# Nanobody design against a DUF1659 protein

The target is a DUF1659 domain-containing protein from Bacillales.

Target sequence: MNPFVFQSATMTVFYQAGVDEHGEPVVKGTTYRNLVNTVTGAQIQTVAQALVGLTDFAYIESVKTQKDLIGV

Starting nanobody, numbered sequentially along the chain: QVQLQESGGGLVQAGGSLRLSCAASGITSDILLMAWYRQTPGKQRERIAIILSVGTTGYVDSVKGRFTISRDDAKNTMYLQMNSLIPEDTAVYYCNLELYEGDRLLEFWGRGTQVTVSS

Computed backbone of the complex, before any changes:
């Protein structure tokens, strides 16, 4: 019996969006919703790199966040 | 076999609009993303818009606000609505699809459709 019932998942894609006035990297994150239960890390990386690749920004990493319901 | 067929290209005056279509057939696996690319002579093919299987879209800056990518899942067809066209949009436009078969990422291309924007 699996007590976790999938509710939702998101990915937050982190990228370098430039440098600040002191020459330090500016890191930003964009969150994308509606990931399916069966998404893999490879799929996330492929999609995240494709999204960042539409910009001049440099891809850094992605974080998946998953919510599960715990029922009786 | 997956096959992609573009249509809707042609000659249009600057400021005008076109709608490109990409009909996909032979799909047996879940699509990861679909995209539009364009290529001008002597330059590398450029990805200009993507749409994810969940409906999320992305665009390069040069087309944001003018181009809209969309899908009709019932018809397995992707669209690119191109508004406020400028001569710099002149290119061959290619439909692209990525999907997984098992653990393998596969990529498919259409033959391309010419868009010519006259001044």

Nothing here is measured: all structures and effects on binding are computed predictions.

## Trial 1: I50F and L52K

Both replacements are in the nanobody's CDR2, where Ile50 packs against target Ala50, Leu51 and Leu54, and Leu52 against target Val47. Predicted affinity falls sharply, and the starting design remains the current lead. The variant has no reliable pose. A bulky ring or a charge may fit poorly on this aliphatic stretch of target helix.

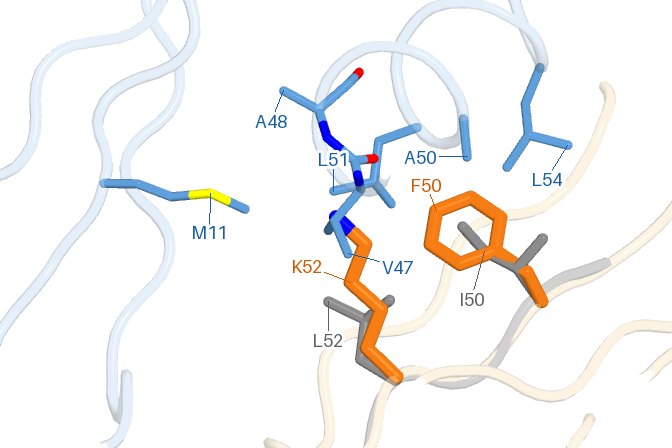
I50F and L52K, overlaid on the earlier pose near target Val47, Ala50, Leu51 and Leu54, with old side chains gray, new ones orange and target residues blue. Only one of the repeated predictions is pictured each time, with dashes for its possible hydrogen bonds; the discussion ignores those that don't recur across predictions.

## Trial 2: L33F and Y100L

Leu33 in CDR1 grazes target Val47 and Ala50, while Tyr100 in CDR3 rests on target Gln43. The pair ranks far worse and is dropped. No dependable complex emerges. Phe33 may crowd the helix, or Leu100 may lack the flat face that a ring offers to the glutamine.

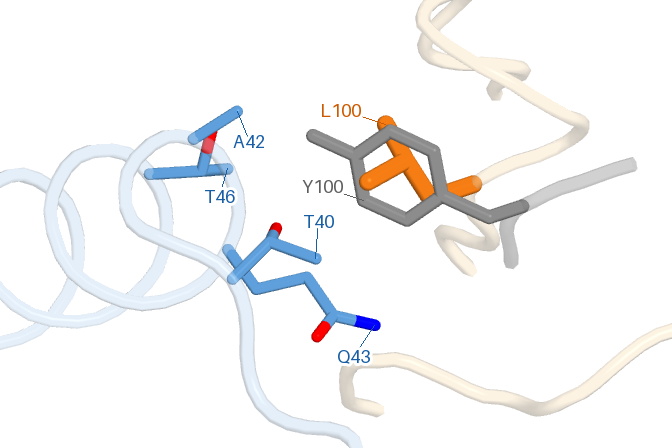
Y100L beside target Thr40, Ala42, Gln43 and Thr46.

## Trial 3: G58K and L105F

Gly58 in CDR2 lightly touches target Leu51 and Leu54, and Leu105 in CDR3 just reaches target Thr46. The modelled interaction gets much weaker, so neither replacement is kept. The binder's placement becomes uncertain. Both replacements add bulk, perhaps more than the edges of the interface can take.

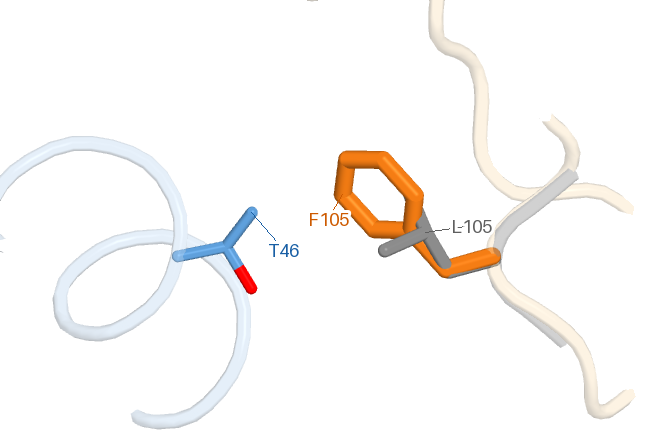
L105F, superimposed on the earlier pose, next to target Thr46.

## Trial 4: L52I and V54T

In CDR2, Leu52 sits against target Val47, and Val54 brushes the target's Arg33 and Asn34. Predicted affinity rises, and this variant becomes the current lead.

Ile52 keeps the Val47 contact, and Thr54 now packs against Asn34. Threonine is close to valine in shape but carries a hydroxyl, which plausibly suits a polar neighbor. Isoleucine, branched nearer the backbone, may also fit Val47 more snugly than leucine. Either could account for the gain.

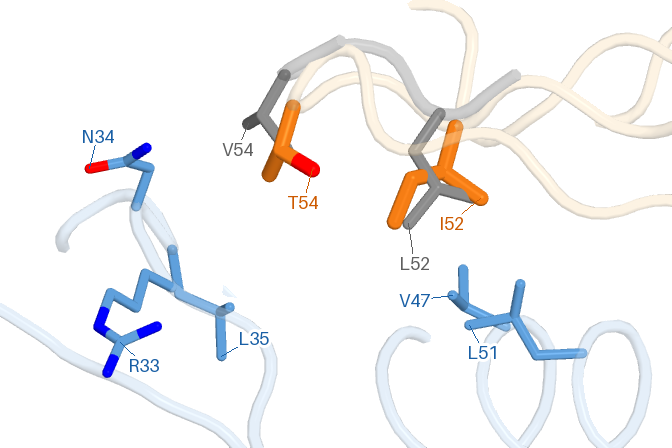
V54T and L52I with target Arg33, Asn34, Leu35, Val47 and Leu51.

## Trial 5: I50L and Y100F

The binder's Ile50 lies on target Ala50, Leu51 and Leu54. In the current lead, its Tyr100 packs against target Ala42 and Gln43 and hydrogen bonds to Thr46 and the Ala42 backbone. The variant ranks better, and both replacements carry forward.

Leu50 meets the same residues as isoleucine. Phe100 retains the packing on Ala42 and Gln43 but loses the hydrogen bonds, which suggests that the ring matters more than the hydroxyl. The contacts do not show which replacement helps.

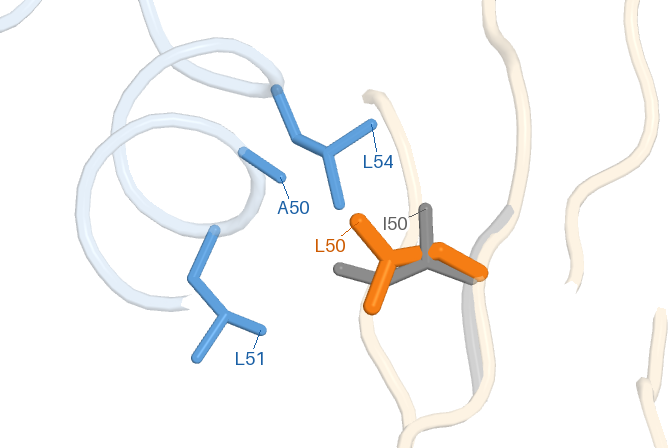
I50L against target Ala50, Leu51 and Leu54.

## Trial 6: T54D and E98L

In the current lead, Thr54 makes only glancing contact with target Arg33 and Asn34, as does CDR3's Glu98 with target Thr46. With these replacements the modelled interaction gets weaker, and they are discarded.

The binder adopts a different pose, in which Asp54 hydrogen bonds to target Tyr15 and Thr30, and Leu98 skims target Val47 and Ala50. The new bonds apparently do not make up for leaving the earlier arrangement.

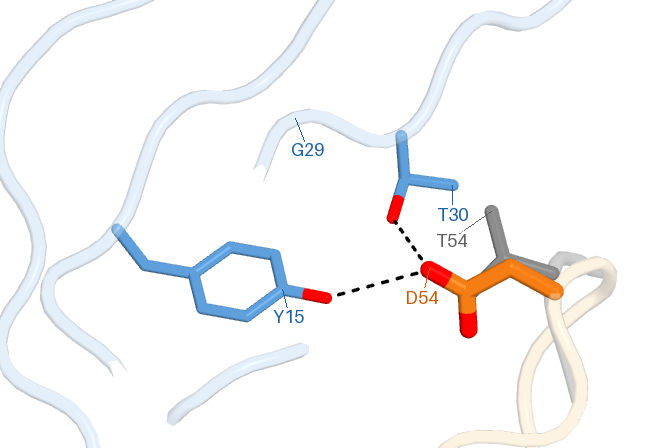
T54D near target Tyr15, Gly29 and Thr30, with the old binder laid onto the new pose.

## Trial 7: L50I and E98M

The binder's Leu50, which covers target Ala50, Leu51 and Leu54, returns to isoleucine, and Glu98, at the edge of target Thr46, becomes methionine. Predicted affinity falls, leaving the current lead in place. Both new residues touch the same partners as before, so the contacts do not explain the loss. A preference for Leu50 would agree with trial 5, but removing the glutamate could matter too.

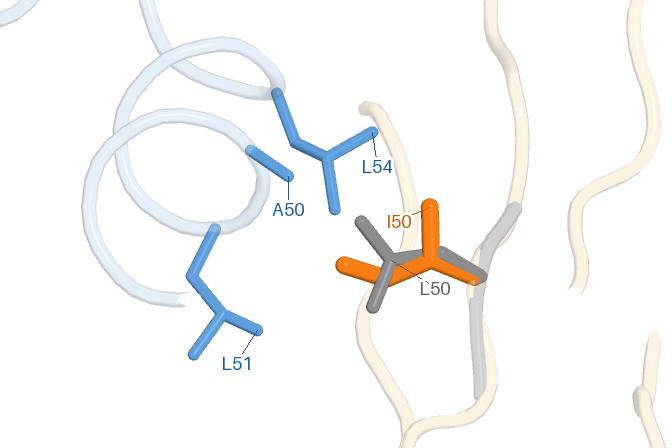
L50I facing target Ala50, Leu51 and Leu54.

## Trial 8: L32H and L50F

Leu32 in CDR1 nestles among target Gln43, Thr46 and Val47, and the binder's Leu50 sits further along that helix, on Ala50, Leu51 and Leu54. This combination ranks far worse and is set aside. It yields no trustworthy pose. As in trial 1, Phe50 may be too large, though a polar histidine against Val47 is also a plausible cause.

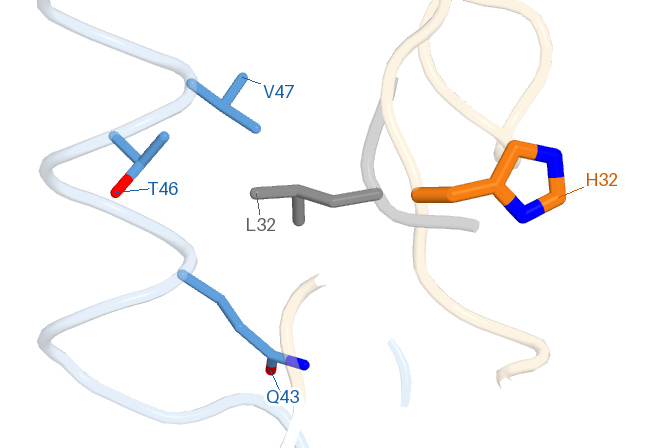
L32H, placed on the earlier pose, with target Gln43, Thr46 and Val47.

## Trial 9: I52L and L105I

The binder's Ile52 contacts target Val47, and its Leu105 now packs against target Thr46. Exchanging each for its isomer makes predicted affinity fall steeply, and the current lead stands. No convincing pose is found. Leu52 is compatible with a pose in the starting design, which casts some suspicion on the branching of Ile105, but the effects are not separated.

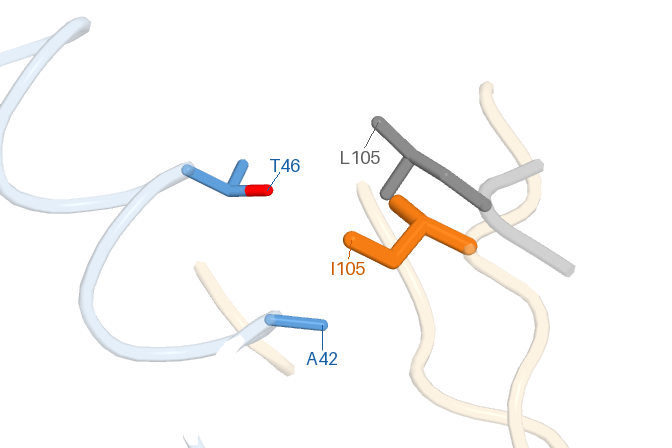
L105I near target Ala42 and Thr46.

## Trial 10: G58H

The binder's Gly58, which only skims target Leu54, becomes histidine. The modelled interaction gets far weaker, and glycine stays. This replacement alone is enough to leave the pose unresolved. There may be no room for a ring here, or the binder may need a backbone shape that glycine adopts easily.

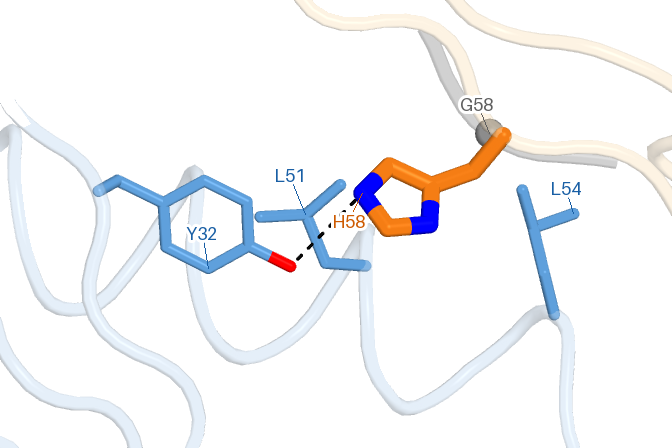
G58H with target Tyr32, Leu51 and Leu54.

## Trial 11: G58L

The same binder glycine, at the fringe of target Leu54, now becomes leucine. The design ranks much worse than the current lead and is not retained. Again there is no reliable pose. Leucine is a good chemical match for Leu54, so size or backbone geometry seems a likelier obstacle than polarity.

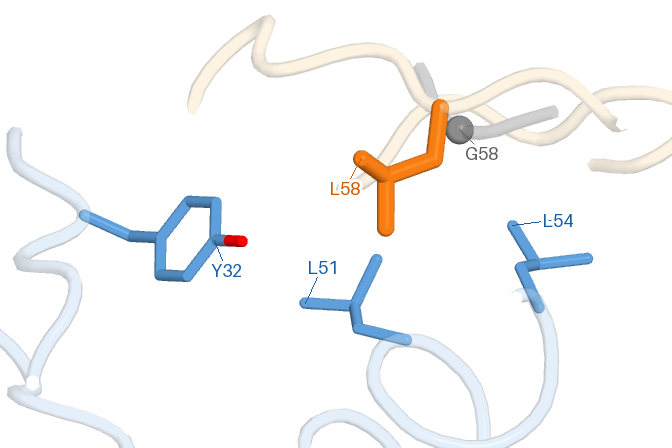
G58L alongside target Tyr32, Leu51 and Leu54.

## Trial 12: L105M

Leu105, the binder residue resting on target Thr46, becomes the longer, unbranched methionine. Predicted affinity falls a long way, so leucine is kept. Met105 makes no consistent contact with the target. Leucine's compact, forked tip may sit on Thr46 in a way that a flexible chain cannot.

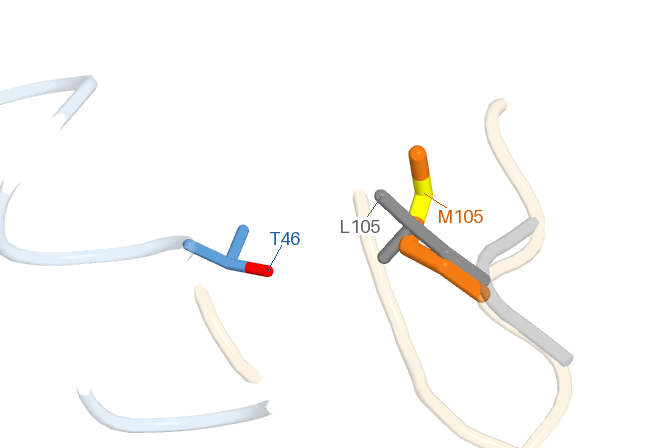
L105M next to target Thr46.

## Trial 13: G58W

Tryptophan takes the place of the binder's Gly58, which has just a faint contact with target Leu54. The result is a far weaker modelled interaction, and the current lead is unchanged. The pose is uncertain, as it is with lysine, histidine and leucine here. Such different chemistries giving the same result points to a shortage of space or a need for glycine's flexibility.

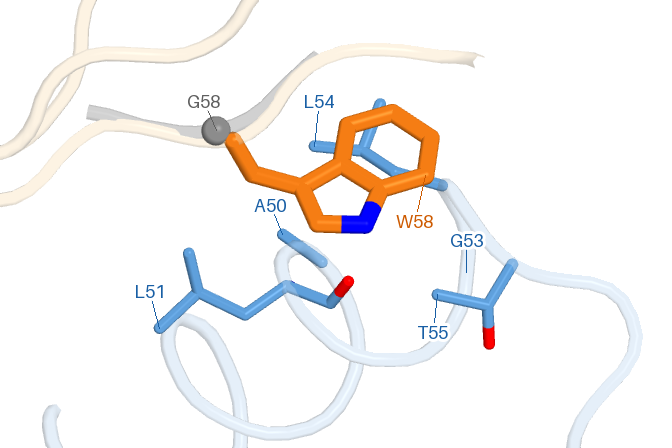
G58W, overlaid on the earlier pose, near target Ala50, Leu51, Gly53, Leu54 and Thr55.

## Trial 14: T54S and Y59N

In CDR2, Thr54 brushes target Arg33 and Asn34, and Tyr59 grazes target Leu54. The variant ranks worse and goes no further. Ser54 keeps only a light touch on Asn34, while Asn59 still grazes Leu54. The small change in contacts explains little, though threonine's methyl group or tyrosine's ring may help support the loop.

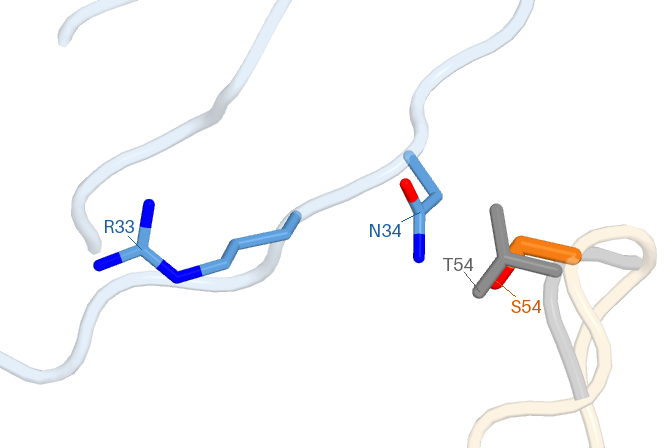
T54S beside target Arg33 and Asn34.

## Trial 15: L32I and F100L

The binder's Leu32 packs against target Gln43, Thr46 and Val47, and its Phe100 against Ala42 and Gln43. Predicted affinity falls heavily, and both replacements are dropped. The variant does not settle into a dependable pose. Together with trial 2, this hints that binder position 100 needs a ring, although Leu100 is never tested alone and Ile32 may also fit poorly.

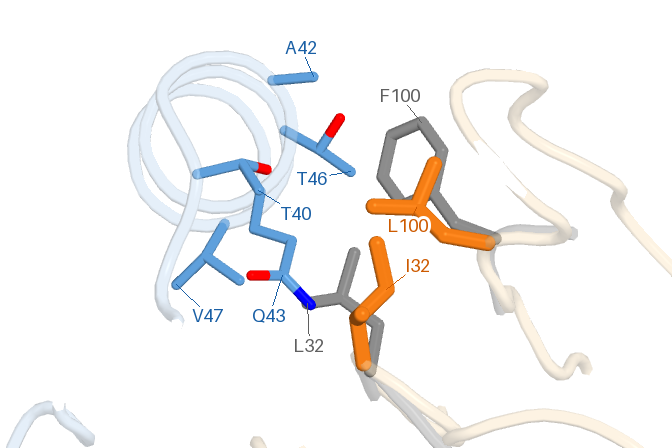
L32I and F100L with target Thr40, Ala42, Gln43, Thr46 and Val47.

## Trial 16: T56A

Thr56 in CDR2 leans on Tyr32, in a strand of the target. With alanine in its place, the modelled interaction gets stronger, making this variant the current lead. Ala56 still packs against Tyr32, and as the only replacement it accounts for the gain. A methyl group probably suffices for this contact, and may let the loop approach the ring without having to accommodate a hydroxyl.

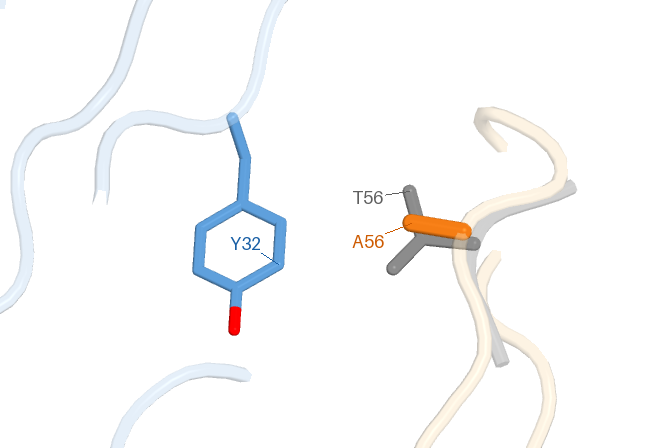
T56A against target Tyr32.

## Trial 17: L32S and I52K

The binder's Leu32 and Ile52 both pack against target Val47, with Leu32 also reaching Gln43 and Thr46. The design ranks far worse, so the current lead holds. No credible pose is obtained. Serine removes nonpolar surface and lysine brings a charge, as in trial 1, so the pair likely undoes the hydrophobic cover over Val47.

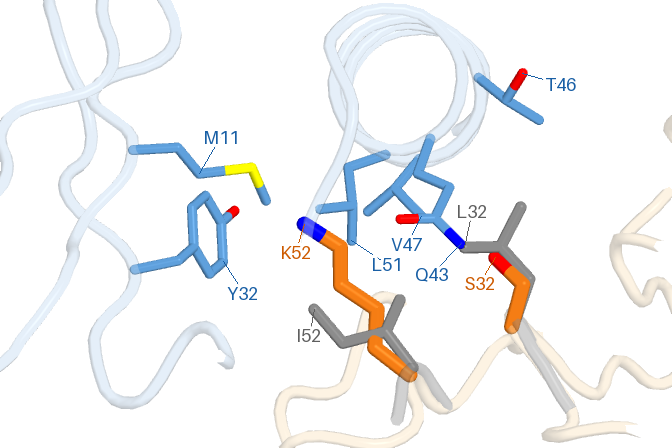
I52K and L32S, superimposed on the earlier pose, with target Met11, Tyr32, Gln43, Thr46, Val47 and Leu51.

## Trial 18: Y59D and L105A

The binder's Tyr59 lightly touches target Leu54, and its Leu105 sits on target Thr46. Predicted affinity falls, and neither replacement is adopted. Asp59 keeps the slight contact, while Ala105, probably too short to reach, has no stable partner on the target. The drop is milder than with Met105, so losing the Thr46 contact is unlikely to be the whole explanation in trial 12.

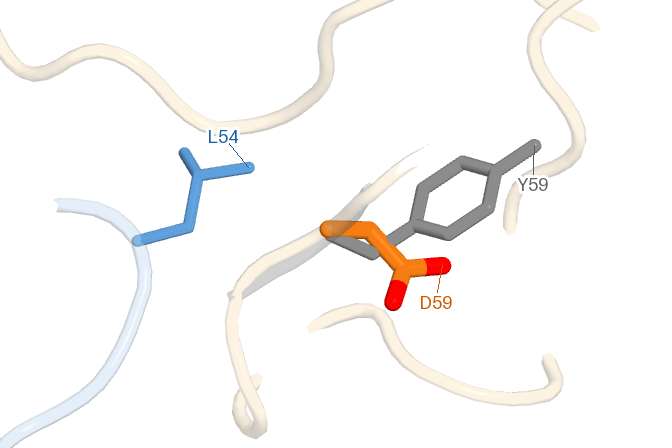
Y59D near target Leu54.

## The final design

The best design is the one from trial 16, carrying I50L, L52I, V54T, T56A and Y100F. It ranks far better than the starting nanobody, and its interface is predicted with confidence.

Final sequence: QVQLQESGGGLVQAGGSLRLSCAASGITSDILLMAWYRQTPGKQRERIALIISTGATGYVDSVKGRFTISRDDAKNTMYLQMNSLIPEDTAVYYCNLELFEGDRLLEFWGRGTQVTVSS

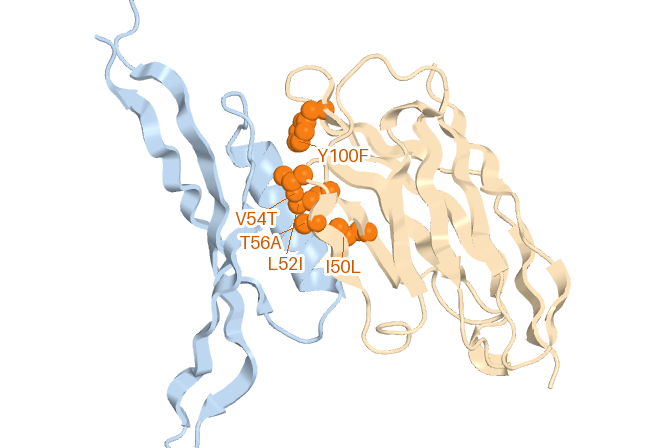
The whole final complex, with the target pale blue, the binder pale orange and side chains that differ from the start as orange spheres.

## What the target wants from a binder

The predictions favor closely fitted nonpolar side chains along the target helix from Ala42 to Leu54. At one end, the binder's Phe100 lays a ring on Ala42 and Gln43, with no apparent need for a hydroxyl, and its Leu105 rests on Thr46. In the middle, the binder's Leu32 and Ile52 cover Val47. At the other end, its Leu50 meets Ala50, Leu51 and Leu54, joined on Leu54 by framework residues Arg47 and Val60. Away from the helix, the models favor a small Ala56 against target Tyr32 and, less certainly, Thr54 near target Asn34.

The clearest things to avoid in the binder are a large side chain in place of Gly58 and methionine in place of Leu105. Evidence from paired replacements also argues against phenylalanine at 50, lysine at 52, leucine at 100, and changes to Leu32, Tyr59 or Glu98. Throughout, the predictions favor conservative adjustments that preserve the packing over added bulk or charge.